# Designing an antibody Fv against a barstar domain protein

The target is a barstar (barnase inhibitor) domain-containing protein from Actinomycetes.

Target sequence: MSYDLAVWEGQRPTDNRSAGRVFEDLYDRFLDDDDAVHPPTERISAFVGALLNRWRDATEDVEEASPWAAGPLICGAGGPLVYLPLRWDRAEEASAYVADLADSMGLVCFDVQENGLRP

Starting Fv: VH: EVQLVQSGAEVKKPGASVKVSCKASGYNFFPSSMHWVRQAPGQGLEWIGGIILVSNEIYYRRKFQGRVTMTADTSTSTVYMELSSLRSEDTAVYYCARGKFDYKRRIIAIDYWGQGTLVTVSS VL: DVQVTQSPSSLSASVGDRVTITCRSSQSLLDRYGKNSLSWYLHKPGKAPQLLIYDASNRASGVPDRFSGSGSGTDFTLTISSLQPEDFATYYCLQYYEPPLTFGQGTKVEIK

Backbone model:
Amino acid sequence: MSYDLAVWEGQRPTDNRSAGRVFEDLYDRFLDDDDAVHPPTERISAFVGALLNRWRDATEDVEEASPWAAGPLICGAGGPLVYLPLRWDRAEEASAYVADLADSMGLVCFDVQENGLRP
Amino acid sequence: EVQLVQSGAEVKKPGASVKVSCKASGYNFFPSSMHWVRQAPGQGLEWIGGIILVSNEIYYRRKFQGRVTMTADTSTSTVYMELSSLRSEDTAVYYCARGKFDYKRRIIAIDYWGQGTLVTVSS
Amino acid sequence: DVQVTQSPSSLSASVGDRVTITCRSSQSLLDRYGKNSLSWYLHKPGKAPQLLIYDASNRASGVPDRFSGSGSGTDFTLTISSLQPEDFATYYCLQYYEPPLTFGQGTKVEIK
């Protein structure tokens, strides 16, 4: 079981319900597309890089010190969206960090478990 | 566009192990699931197990628990199934099969299949 | 574990016939999102299985209109409205409501 966040590039939705619809649309268009694989944008790539500066990628995490449930993290990115699965036992700390970093970079963070914006 | 290409046929002795690979292409591997299904001669389809790639959640059918190991390498879009302590009744065609990941429902229908890998276990 | 049972185990039919295959689940497959987690597959010897129907009633891409699925909860039906020569095969239902995923035992459709 993982604790999942989504982070995307774009205008911040006005409430949690509209955020959920935006997330579903971005997911369907950029991650769930059988016709093409969508490279991440430069901003999403930079965001993933910043996360990996704090905690090494899951593929390199021999000592299980990182909160990432699966990796490479960049494989969960498509266009303006990245889907971030967190280890359940690390979710409290890691989700707070991800949300704060996203905000500092002008990105939208959505909590898939709580179905709402962070913060 | 979606393709699943499996490794070639294997002939094994009882007690040995086999590792079958399944390379995916033409879709985003990460937000998907991969399942292994076998068909022994004269038998129906039997689900062995599956992996939800985005969360690394792995499920095995109980009869295979302890003998099967499924792993994935997301960087190469490849899933592996290793079955150990082989018996003659493990002779079957083994398929990998993709399911899309649904963040609400988690597991949804298997939609694309590999070509199959014949594993023959004989003394 | 959820079990699914198909009926009949085999049938003989002619081109043009209407064919009906049933799948019964040991528990409801209707999830909290209003979807029935049942799919139907066509399987021919030497070929990989092919998805026909998902979520009980949705036809997969490229599947001819003569294939339809119906039912909800525990009772499901695959119908082939006018059997074609390429439809002689073994058909399987699969429940994916929860692991372990389970197939029905199959229904072999043979030429009369």

All structures and binding effects described here are computed predictions, not laboratory measurements.

## Step 1

Problem: The starting Fv is the first template, or running best (H: and L: mark its chains, target residues are unprefixed, and numbering is sequential along each chain). In CDR-H1, H:F30 rests against A70, C75, G76 and P85. What does H:F30→M do?

Solution: It scores below the template. Methionine reaches G71 but loses P85, and framework H:T74 leaves P72 and C75, although H:N28 gains contacts. The broad ring probably fills this surface better than a flexible chain.

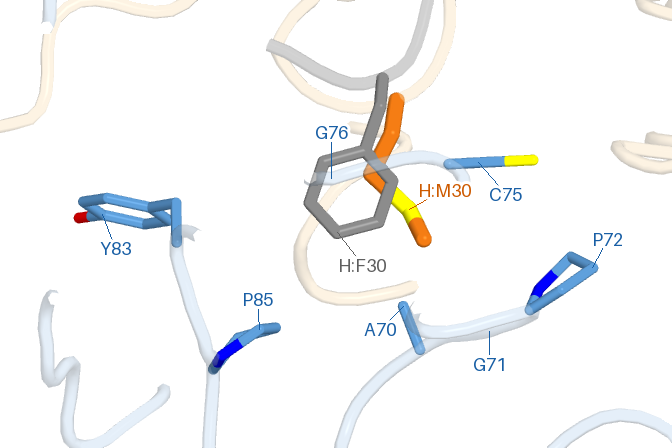
H:F30→M near A70, C75 and P85, with the old side chain gray, the new one orange and target residues blue. Here and below, any dashes link polar atoms that lie close in one sampled model; the text follows the consensus of the predictions, so the two can differ.

## Step 2

Problem: In CDR-H3, H:Y103 lies against F23, Y83 and V112. How does H:Y103→I fare?

Solution: The mutation is predicted to be harmful. Isoleucine keeps F23 but trades Y83 and V112 for E24 and Y27, suggesting it is too short to span this hydrophobic patch.

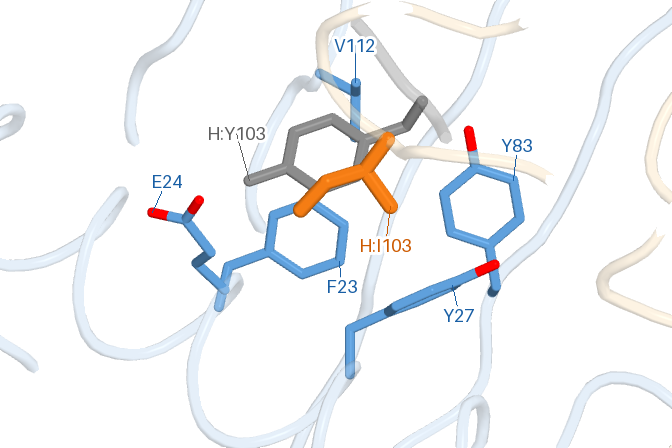
H:Y103→I among F23, E24, Y27, Y83 and V112.

## Step 3

Problem: H:Y103→F/H:R106→G removes the hydroxyl at that patch and a CDR-H3 side chain that forms a salt bridge with D4. What follows?

Solution: The result is a large predicted loss. The Fv cannot be placed reliably, so contacts cannot show which mutation is responsible.

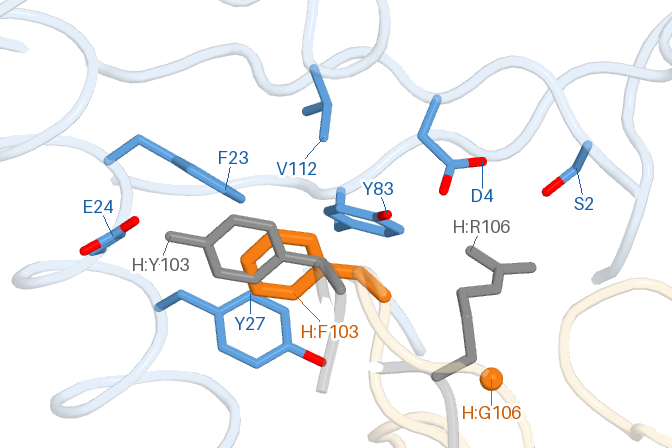
H:Y103→F/H:R106→G with D4, F23, Y83 and V112.

## Step 4

Problem: In CDR-H2, H:S55 grazes S2 and A69, while H:Y103 meets F23, Y83 and V112. What about H:S55→F/H:Y103→F?

Solution: The pair comes out far behind in the prediction. H:F55 reaches P85 as H:V54 loses it, H:E57 leaves M1, and H:F103 exchanges V112 for Y27. Crowding in CDR-H2, the missing hydroxyl, or both may be to blame.

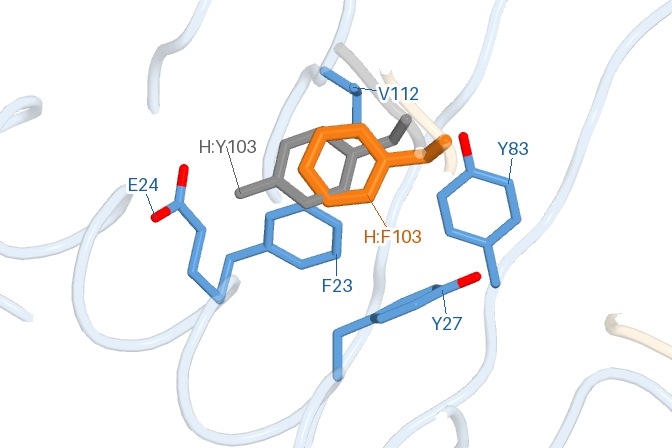
H:Y103→F beside F23, Y27, Y83 and V112.

## Step 5

Problem: H:N28 in CDR-H1 brushes F30, L31, C75 and A77, and H:V54 in CDR-H2 sits against Y83 and P85. How does H:N28→D/H:V54→L compare?

Solution: It scores far below the template, with no dependable binding geometry. Aspartate may be repelled by the acidic stretch around D34, or leucine may be too bulky.

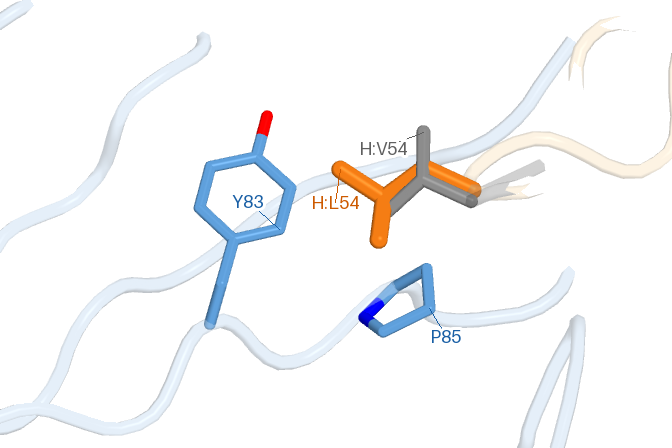
H:V54→L near Y83 and P85, overlaid on the template's pose.

## Step 6

Problem: H:I108 in CDR-H3 makes no lasting contact with the target. What is the effect of H:I108→T?

Solution: It is predicted to be helpful and joins the template. Threonine also stays off the target, so contacts do not explain the gain.

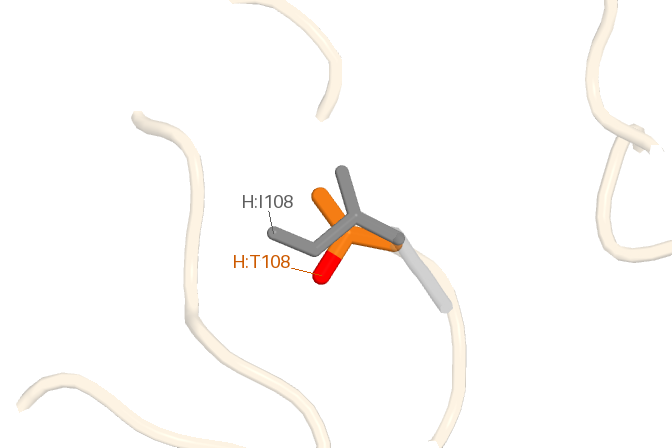
H:I108→T, with no target residue near enough to draw.

## Step 7

Problem: H:F30 covers A70, C75, G76 and P85, and H:Y103 now touches Y27 as well as F23, Y83 and V112. What does H:F30→L/H:Y103→H bring?

Solution: It is computed to be strongly unfavorable. Leucine retains only C75, and H:T74 disengages. Histidine loses Y27 but hydrogen-bonds to E24. That bond probably cannot repay the lost nonpolar contact.

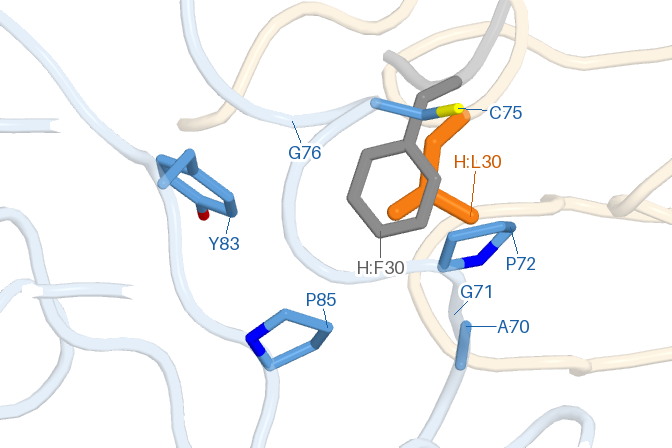
H:F30→L facing A70, P72, C75, G76 and P85.

## Step 8

Problem: H:N28 skims F30, L31 and V37. In CDR-H3, H:F101 leans on Y83 and hydrogen-bonds to Y27 through its own backbone. How does H:N28→D/H:F101→W do?

Solution: The predicted loss is large, and the Fv's placement becomes uncertain. As in step 5, the added negative charge is a suspect, but so is the larger side chain accompanying it.

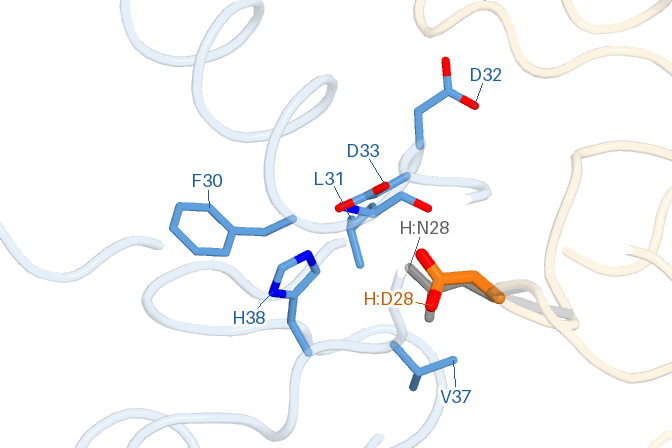
H:N28→D near F30, L31, D32 and D33, superimposed on the template's pose.

## Step 9

Problem: H:S55 lightly touches S2 and A69, while L:P99 in CDR-L3 has no stable target contact. What happens with H:S55→A/L:P99→L?

Solution: The pair scores below the template. Contacts are essentially unchanged and offer no explanation, though losing a proline can alter a loop's shape.

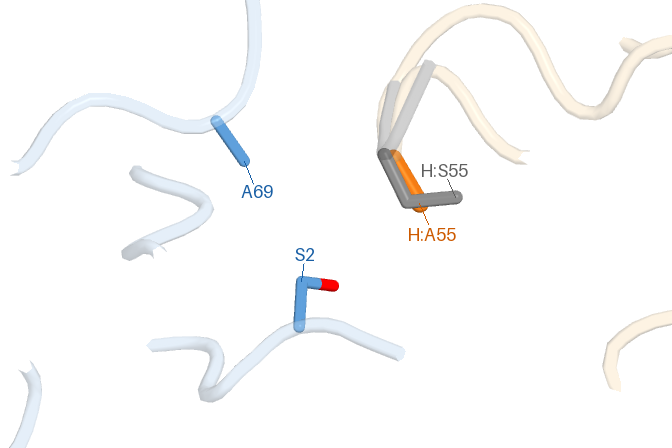
H:S55→A beside S2 and A69.

## Step 10

Problem: H:P31 in CDR-H1 just reaches Y27 and L31, and H:R98 in CDR-H3 forms a salt bridge with D34. Where does H:P31→S/H:R98→S land?

Solution: It falls far behind in the prediction. H:S31 hydrogen-bonds to the L31 backbone, but the salt bridge disappears, along with other contacts to D34, A70 and P85. The lost charge pairing is a plausible cause, though it is not isolated.

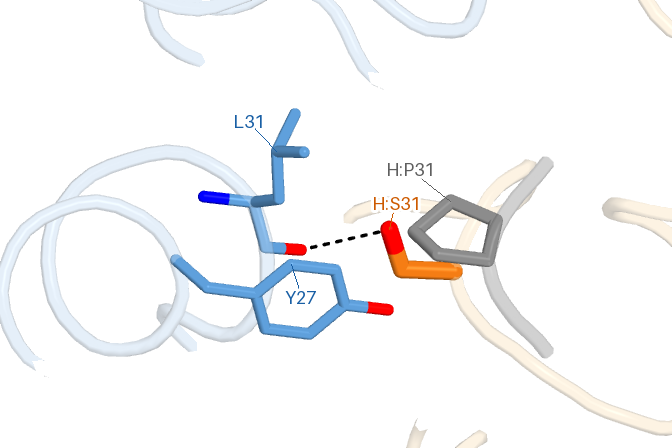
H:P31→S next to Y27 and L31.

## Step 11

Problem: H:Y27 in CDR-H1 makes glancing contact with D34 and V37, as H:L53 in CDR-H2 does with A70. What comes of H:Y27→V/H:L53→I?

Solution: This is a predicted gain, and both mutations enter the template. H:V27 replaces H:V2 against D34, and the H:N28 backbone hydrogen-bonds to D34, while H:K100 loses its salt bridge there. H:I53 remains marginal, and H:F30 trades A70 for Y83. The smaller valine may let the acidic loop settle against CDR-H1, but either mutation could contribute.

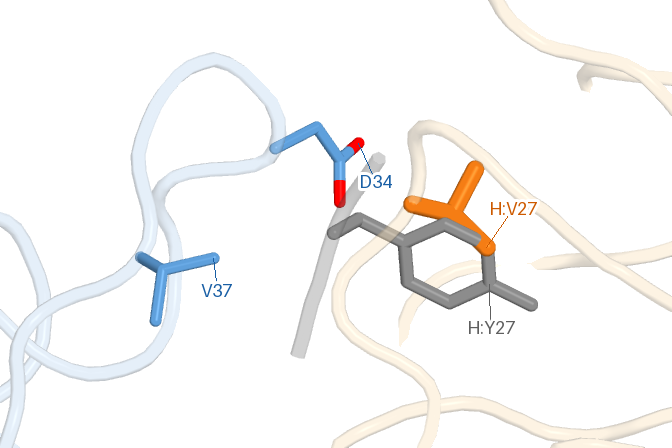
H:Y27→V with D34 and V37.

## Step 12

Problem: H:V27 touches D34, and H:F101 engages Y27 and Y83. How does H:V27→R/H:F101→M turn out?

Solution: It is predicted to be very harmful, and no trustworthy arrangement emerges. Arginine may not fit despite its complementary charge, or Y83 may need an aromatic partner.

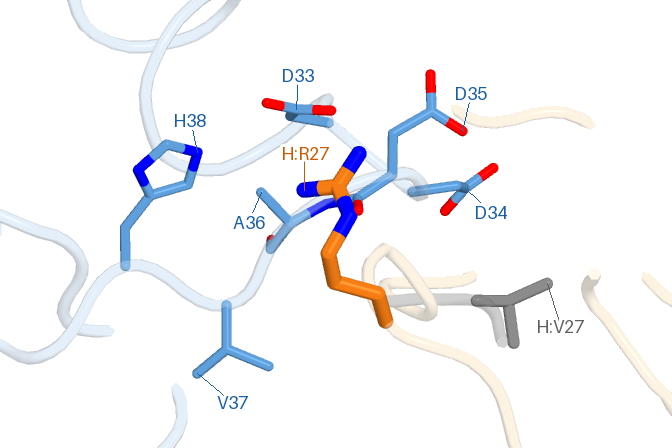
H:V27→R near D33, D34 and D35, laid over the template's pose.

## Step 13

Problem: H:R106 hydrogen-bonds to S2 and pairs with D4. What does H:R106→G do alone?

Solution: It scores far below the template. Both interactions vanish, H:F101 loses Y27 and Y83, and H:F30 loses P85, although H:K104 gains a salt bridge with E24. Arginine seems to anchor CDR-H3, and flexible glycine may loosen it further. This mutation could account for step 3.

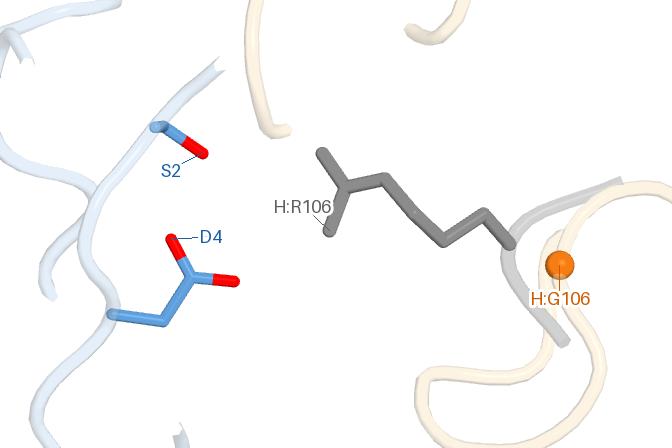
H:R106→G opposite S2 and D4.

## Step 14

Problem: H:N28 hydrogen-bonds to the L31 backbone and, through its own backbone, to D34. H:P31 grazes Y27 and L31. What results from H:N28→K/H:P31→I?

Solution: The pair comes out ahead in the prediction and becomes the template. Lysine keeps the D34 bond and hydrogen-bonds to the backbones of F30, D33 and A36, while isoleucine nestles against L31. H:K100 adds a bond to the D32 backbone, and H:F30 moves from Y83 to A70 and G71. Lysine's amine likely suits the backbone carbonyls and isoleucine adds hydrophobic contact, but their shares are unknown.

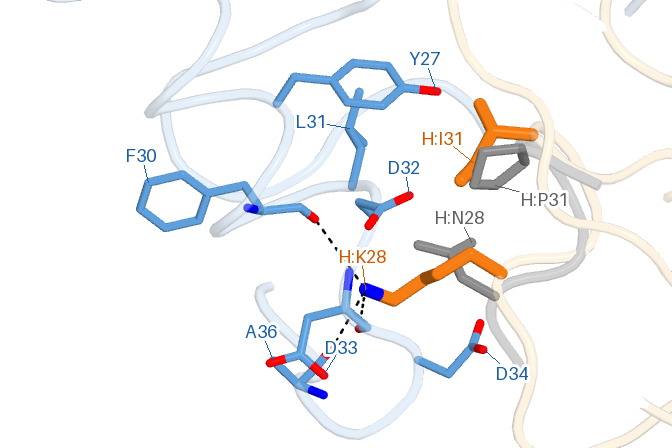
H:N28→K/H:P31→I with F30, L31, D33, D34 and A36.

## The resulting design

The best design carries H:Y27→V/H:N28→K/H:P31→I/H:L53→I/H:I108→T. It scores far above the start, and its interface is confidently predicted.

Final Fv: VH: EVQLVQSGAEVKKPGASVKVSCKASGVKFFISSMHWVRQAPGQGLEWIGGIIIVSNEIYYRRKFQGRVTMTADTSTSTVYMELSSLRSEDTAVYYCARGKFDYKRRITAIDYWGQGTLVTVSS VL: DVQVTQSPSSLSASVGDRVTITCRSSQSLLDRYGKNSLSWYLHKPGKAPQLLIYDASNRASGVPDRFSGSGSGTDFTLTISSLQPEDFATYYCLQYYEPPLTFGQGTKVEIK

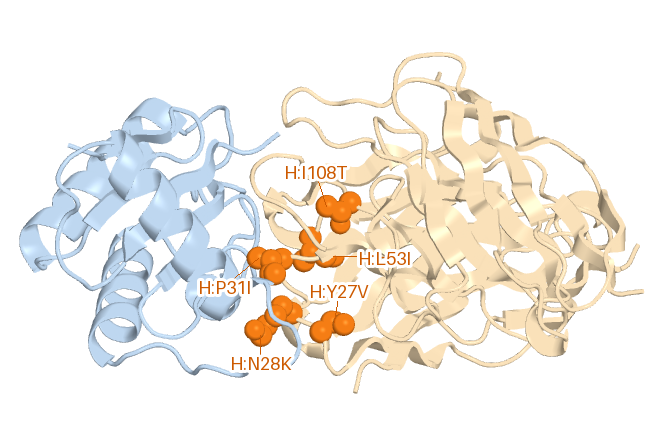
The final complex, with the target pale blue, the binder pale orange and mutated side chains as orange spheres.

## What this target wants

The predictions favor a heavy-chain interface with aromatic rings on the nonpolar patches: H:F30 near C75 and P85, H:F101 on Y83, and H:Y103 across F23, Y27, Y83 and V112. Single mutations support the rings at H:30 and H:103, whereas the evidence for H:101 comes only from pairs. H:I31, H:V54 and H:T74 supply further close contact.

Facing the acidic residues, the predictions favor positive charge: H:R106 for D4, H:R98 for D34, H:K100 for D32, and H:K28 along the neighboring backbone, with compact H:V27 beside D34.

The clearest things to avoid are glycine at H:106 and giving up the rings at H:30 or H:103. Aspartate at H:28, serine at H:98 and extra bulk at H:54 or H:55 also look risky, although each appears only alongside another mutation.